User: The target is a lactococcin 972 family bacteriocin from Cellulomonas.

Target sequence: MHSRRTITTLTLSAALALGGLTAATPAQAYDYLHDGVRIRSEPYTYAGVVGAGYPGQGAERLGLRQGSTYSYSNQWGTGTSSLWARNRNLVTGAVGWSGSFLIS

Starting minibinder: MEEAVEVLFQLIKKSEKSQIRLDAREFRRFYSTEELREILRRFKERVKKRGISESEIEKLRIVLAVIYPKFGGEFDRFVFSDILQ

A model of the two together, with the target as the first chain:
């Protein structure tokens, strides 16, 4: 187990004012795992798409909800889940629901 | 916060223990420690009002076992001890 111990600091602007060190809050903390992770209006595979997420854009966690079943494949394996994350794309501002295991 | 409490009610109704553990692990990862405290406090209040079956208590133990490592076990003694007796 390697733990990267970093003094966690402040908001984006305040962190820059504190000298620009890599903080414990980099975009990698919560980000889309695949190209074109759909962001939907409802937590269902049939719901309209309101946006998309791409690795490197970052996401904000807003909440969880059970919804329809979707398939996922990530660094820990493959499977199905019905757990959806409401999220905000930090680059585009799109807000909606994506399968929770498609964001990490 | 209310949606998170509903997820917990849905978790304790799942039949597959492995799916309960999987979703509980994601739930623990998704919310901060402070958010988890408030969510669990609200969940307990709702359990007291709505009631909880013996089967759901067993499932709740699974969920809490996944979440509790963040709290070193003291959380169970202070939040759910009267339900899990």

Every structure and binding outcome here is predicted from a model of the interface, not measured.

Round 1 mutates the binder with E3->Y and F30->Q. E3 grazes target L64, R65 and W97, while F30 rests on target R61, G63, L64 and A85 and forms a backbone hydrogen bond with R61. What happens?

Model: Predicted affinity decreases sharply, and no reliable binding pose emerges. Glutamine may give up the ring's packing without adequate compensation, though E3->Y could also contribute.

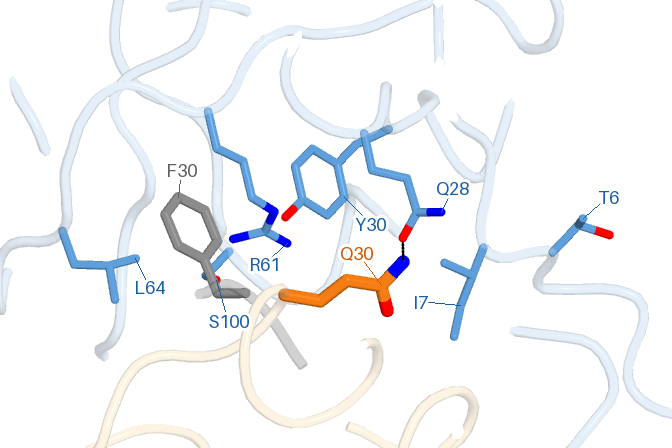
F30->Q near target R61 and L64, with the old side chain gray, the new one orange and target residues blue. Dashes in these pictures mark polar contacts in a single prediction; the text follows the consensus of the predictions, so the two can differ.

User: Round 2 tries V7->A, D23->E, R25->I and E26->V. V7 touches target L64, and R25 has no steady partner. D23 and E26 both lie against target L83, hydrogen bonding to target Q66 and S100 respectively.

Model: Predicted affinity increases, making this the baseline. V26 nestles among target L64, W76, L83 and F101, a greasy patch that plausibly suits valine better than a charge. The longer E23 hydrogen bonds to target S81 and lies against L83 and F101. Binder S15 and Q19 also gain hydrogen bonds, so no single mutation can take the credit.

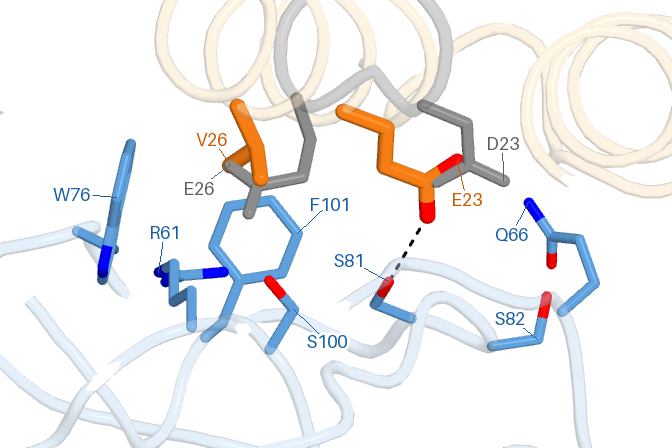
E26->V and D23->E near target W76, S81 and F101.

User: Round 3 brings L11->M, I20->V, L22->P and V63->A. L22 leans on target F101, L11 brushes target Q66, and the others lack steady contacts.

Model: These are predicted to destabilize the complex severely, leaving no trustworthy pose. Proline is the likeliest cause, since it could distort the binder's second helix, which supplies most contacts.

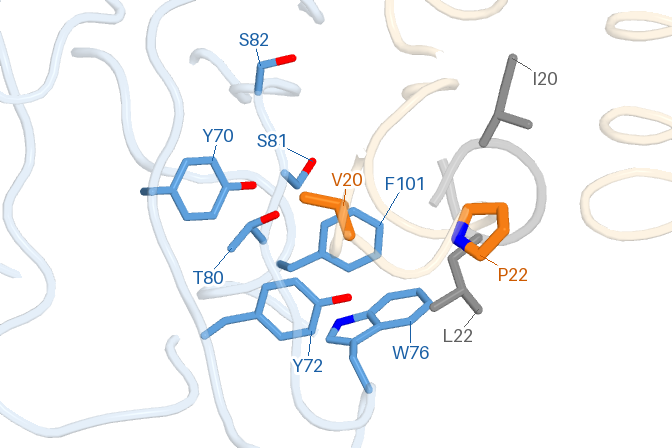
L22->P and I20->V, overlaid on the baseline pose near target W76 and F101.

User: What about Q10->E, S15->T, L22->R and I67->L in round 4? Q10 touches target Q66, S15 hydrogen bonds to it, L22 meets target F101, and I67 has no regular partner.

Model: Predicted affinity decreases steeply, and the binder's placement becomes uncertain. Charged arginine may be a poor substitute for leucine against an aromatic ring, although it is not tested alone.

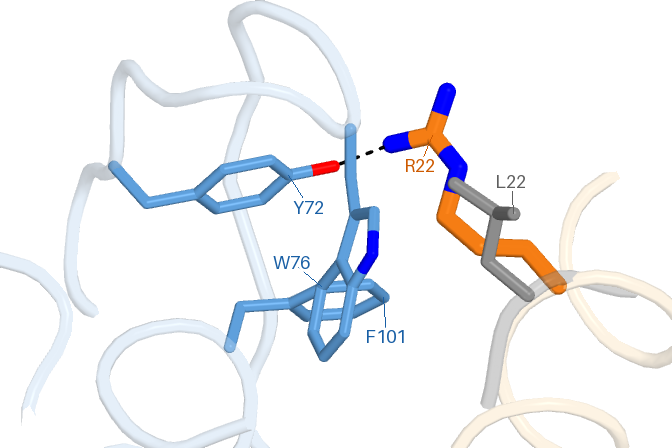
L22->R near target Y72, W76 and F101.

User: Round 5 combines L11->K, L22->D, F27->D and F30->Y. In that order, the old residues brush target Q66, touch F101, touch L64, and cover R61 through L64.

Model: A large decrease in affinity is predicted, with no dependable pose. Two aspartates would face hydrophobic side chains, probably shedding water with little in return.

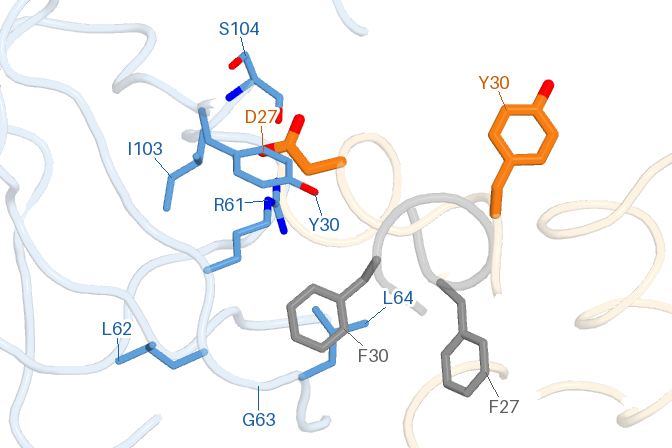
F30->Y and F27->D, overlaid on the baseline pose near target R61 and L64.

User: Round 6 makes L11->M, F43->L, I67->L and F78->K. L11 skims target Q66, and the other three have no lasting target contact.

Model: This set is predicted to stabilize the complex greatly and becomes the baseline. M11 settles against target Q66, binder L22 gains target W76, and binder F27 gains target L83, while binder S15 and Q19 each lose a hydrogen bond. The contacts hardly explain so large a gain. The other mutations might adjust the binder's fold.

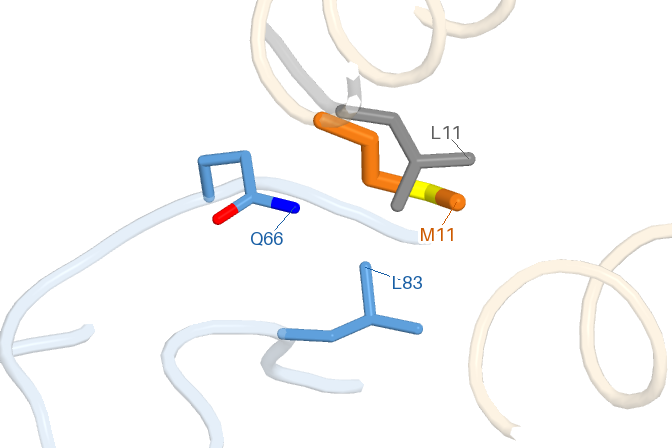
L11->M beside target Q66 and L83.

User: Round 7 tests A7->R, M11->P, Q19->V and E23->D. A7 grazes target L64 through Q66, M11 rests on target Q66, and Q19 and E23 hydrogen bond to target Y72 and S81 respectively.

Model: Predicted affinity decreases drastically, and no convincing pose remains. Proline may disrupt the first helix, valine has no side-chain hydrogen bonds to offer, and aspartate may fall short of target S81.

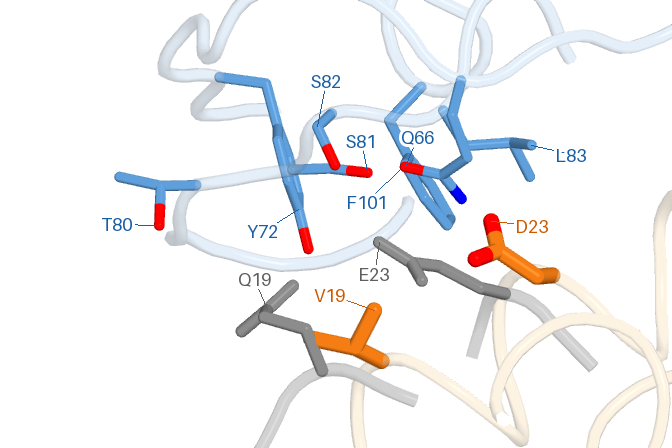
E23->D and Q19->V, overlaid on the baseline pose near target Y72, T80 and S81.

User: In round 8 come A7->V, R29->L, F30->Y and S32->A. F30 covers target R61 through L64, A7 skims target L64, R29 skims target W76 and S104, and S32 has no steady partner.

Model: The combination is predicted to destabilize the complex strongly, without a reliable pose. Tyrosine's extra hydroxyl may fit badly against that target strand, but the contacts cannot single out a cause.

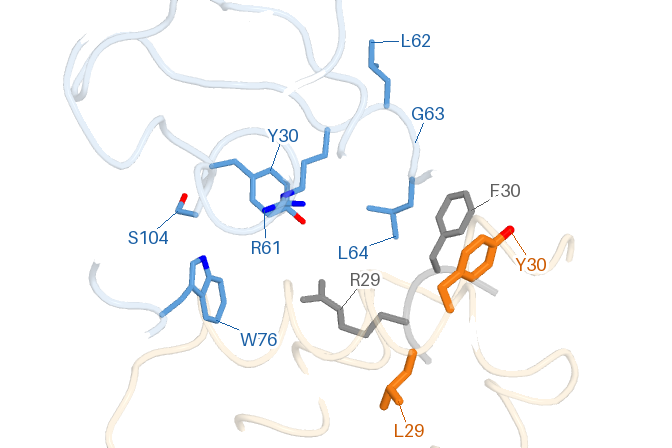
F30->Y and R29->L, overlaid on the baseline pose near target R61, L64 and W76.

User: Round 9 has Q10->E, L22->R, E23->D and V26->T. Q10 touches target Q66, E23 hydrogen bonds to target S81, and L22 and V26 both contact target W76 and F101.

Model: Predicted affinity decreases heavily, and the pose is unresolved. Threonine resembles valine in shape but brings a hydroxyl to the hydrophobic patch, while arginine adds a charge. Both probably cost something.

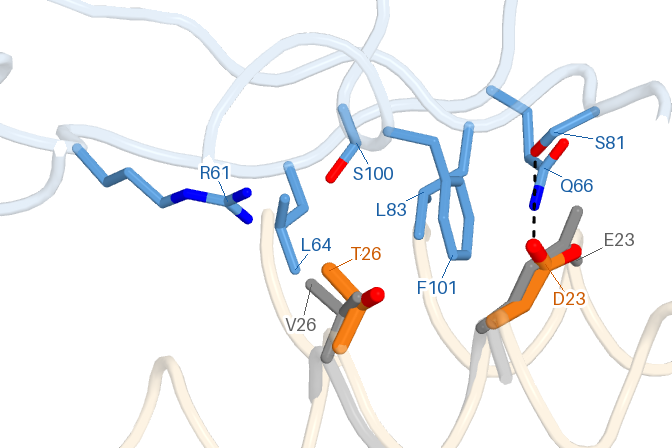
V26->T and E23->D near target L64, S81, L83 and F101.

User: How does round 10 go, with A7->L, S15->D, Q19->I and L22->F? A7 and S15 brush target Q66, Q19 hydrogen bonds to target Y72, and L22 lies on target W76 and F101.

Model: There is a large decrease in predicted affinity, and the binder shifts. L7 now meets target F101 and D15 hydrogen bonds to target Y30, but I19 only grazes target R61 through G63, and F22 has no steady contact. Binder E23 loses target S81. The new contacts apparently cannot replace the original arrangement.

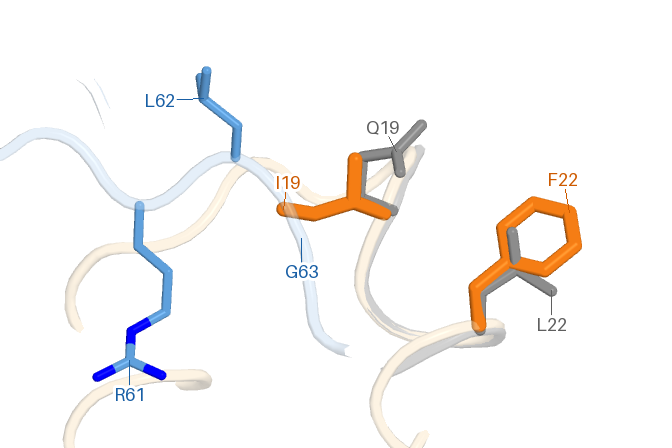
Q19->I and L22->F near target R61, L62 and G63, with the old binder overlaid on the new pose.

User: Round 11 introduces M11->L, E23->D, F30->P and E35->Q. M11 touches target Q66, E23 bonds to target S81, F30 spans target R61 through L64, and E35 has no regular partner.

Model: The mutations are predicted to destabilize the complex badly, and no credible pose appears. Proline could bend the end of the second helix, and positions 11 and 23 revert to residues that earlier gains replaced.

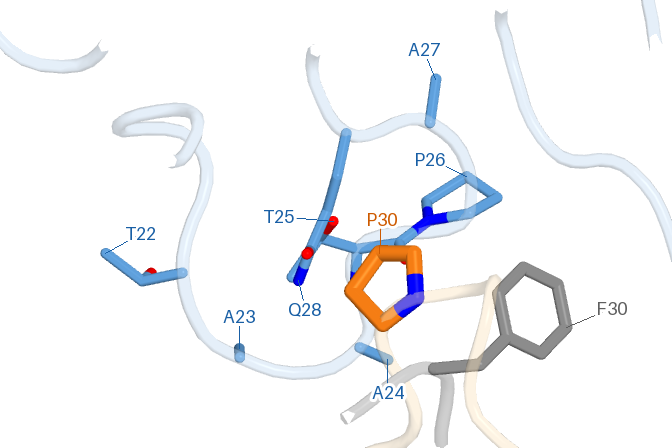
F30->P, overlaid on the baseline pose, with target T22 through Q28 drawn.

User: Round 12 applies Q10->L, E16->K, P69->A and E74->G. Only Q10 has a steady contact, with target Q66.

Model: Predicted affinity is essentially unchanged, so the baseline stays. L10 still touches target Q66, K16 brushes target T80, and binder F30 picks up target R5. Position 10 seems to supply packing that leucine can also provide.

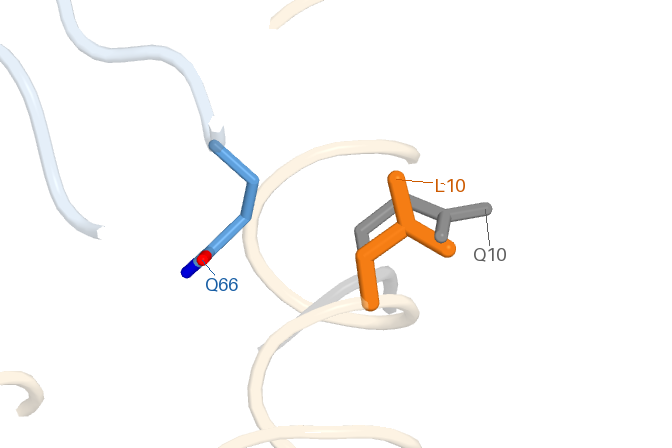
Q10->L beside target Q66.

User: Round 13 uses M11->V, L22->F, F27->Q and E35->Q. M11 meets target Q66, L22 meets W76 and F101, and F27 meets L64 and L83. E35 has no lasting contact.

Model: Predicted affinity decreases markedly, with no pose to trust. Polar glutamine probably covers the two target leucines poorly, and phenylalanine may be too bulky at position 22.

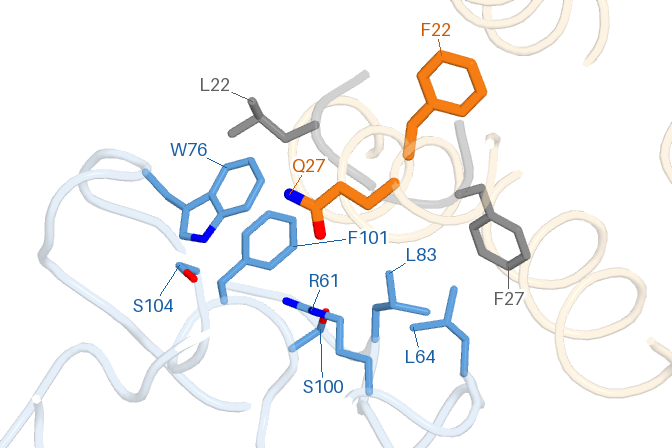
F27->Q and L22->F, overlaid on the baseline pose near target L64, W76, L83 and F101.

User: And Q19->S, L22->M, E23->Y and R29->A in round 14? Q19 and E23 hydrogen bond to target Y72 and S81, L22 rests on target W76 and F101, and R29 skims target S104.

Model: Together they are predicted to destabilize the complex substantially, and the pose is undetermined. Serine may be too short for target Y72, and tyrosine too large for glutamate's place.

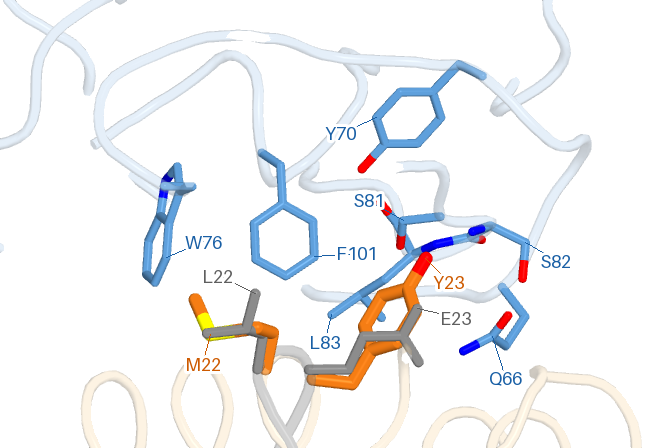
E23->Y and L22->M, overlaid on the baseline pose near target W76, S81 and F101.

User: Round 15 pairs Q19->M with T33->E. Q19 hydrogen bonds to target Y72 and touches T80, while T33 has no steady partner.

Model: Predicted affinity decreases greatly. M19 lies against target Y72 and F101 but makes no hydrogen bond, and E33 gains no steady contact. This suggests that glutamine's amide matters, though an indirect effect of T33->E remains possible.

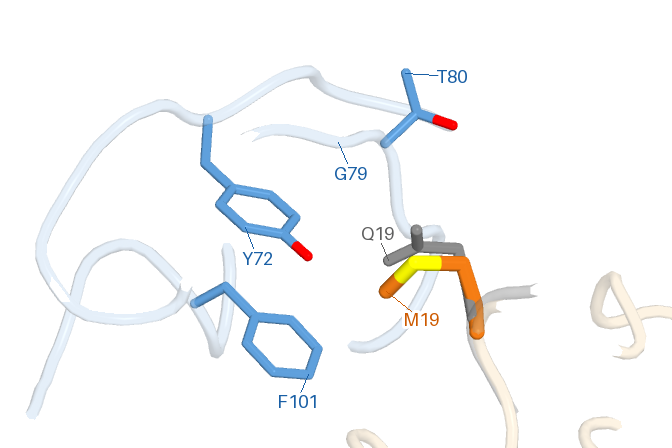
Q19->M near target Y72, T80 and F101.

User: Round 16 pairs F30->L with S32->Y. F30 lies along target R61 through L64, and S32 has no regular contact.

Model: The pair is predicted to destabilize the complex severely, with no reliable pose. Hydrophobicity alone may not suffice at position 30, or the added tyrosine may interfere.

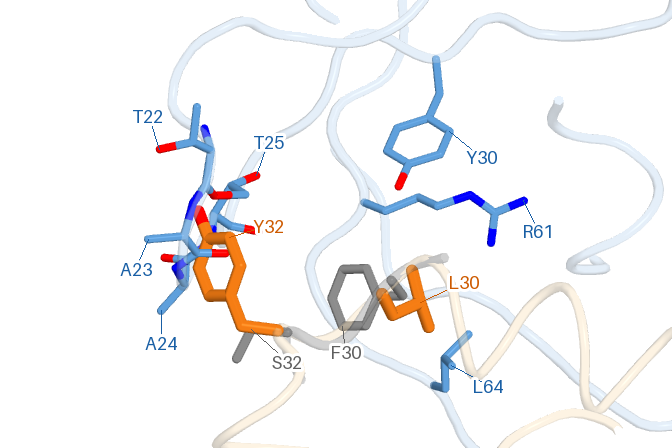
F30->L and S32->Y, overlaid on the baseline pose near target Y30, R61 and L64.

User: Round 17 pairs M11->T with F30->E. M11 rests on target Q66, and F30 on target R61 through L64.

Model: An increase in affinity is predicted, and this becomes the baseline. E30 forms a salt bridge with target R61, hydrogen bonds to the backbone of G63, and still touches L64. T11 hydrogen bonds to target Q66, and binder S15 and Q19 recover their lost hydrogen bonds. Pairing charges may be what glutamate offers over the similarly sized glutamine, although T11 could share the credit.

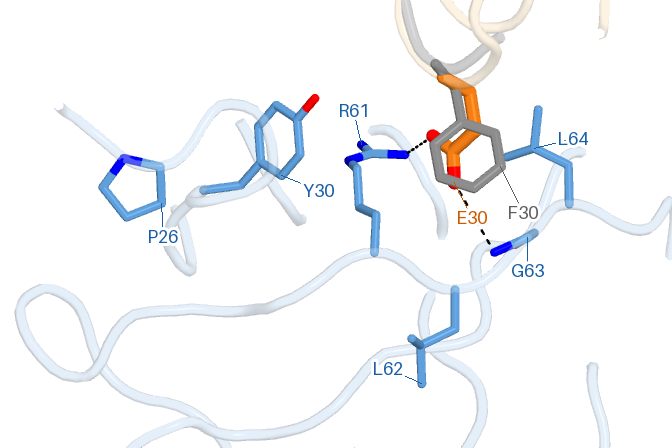
F30->E near target R61, G63 and L64.

User: Round 18 pairs L22->V with R29->E. L22 touches target W76 and F101. R29 lies on target Y30 and W76, hydrogen bonds to the backbone of S104, and sits near the like-charged R61.

Model: Predicted affinity decreases sharply, leaving no dependable pose. Relieving repulsion with target R61 apparently is not enough. Glutamate may lose arginine's packing and hydrogen bond, and valine may not reach both aromatic rings.

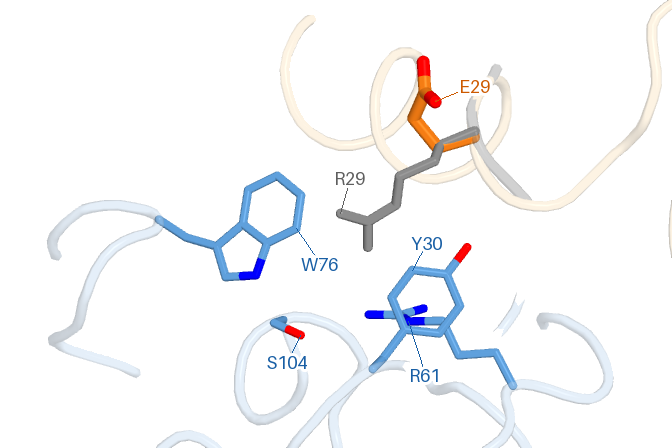
R29->E, overlaid on the baseline pose near target Y30, R61, W76 and S104.

User: Which design is best overall, and what does this target want?

Model: The round 17 design, which also carries the mutations of rounds 2 and 6, has a confidently modelled interface and far higher predicted affinity than the start.

Its sequence: MEEAVEALFQTIKKSEKSQIRLEAIVFRREYSTEELREILRRLKERVKKRGISESEIEKLRIVLAVLYPKFGGEFDRKVFSDILQ

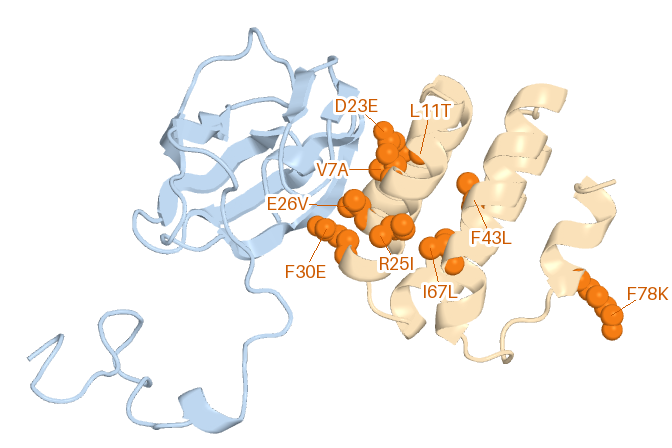
The whole final complex, with the target pale blue, the binder pale orange and side chains that differ from the start as orange spheres.

The predictions favor a hydrophobic center on the binder's second helix, with L22, V26 and F27 covering target L64, W76, L83 and F101. Around it, they favor polar side chains with the right reach: binder Q19 for target Y72 and T80, E23 for target S81 and Q66, and T11 and S15 for target Q66. Binder E30 complements target R61, while binder R29 holds target Y30, W76 and S104. Position 10 appears to accept glutamine or leucine.

They disfavor proline in the contacting helices, polar or charged residues in the hydrophobic center, shortening E23, and replacing L22 or Q19. Because the mutations always come in groups, these preferences for individual positions remain inferences.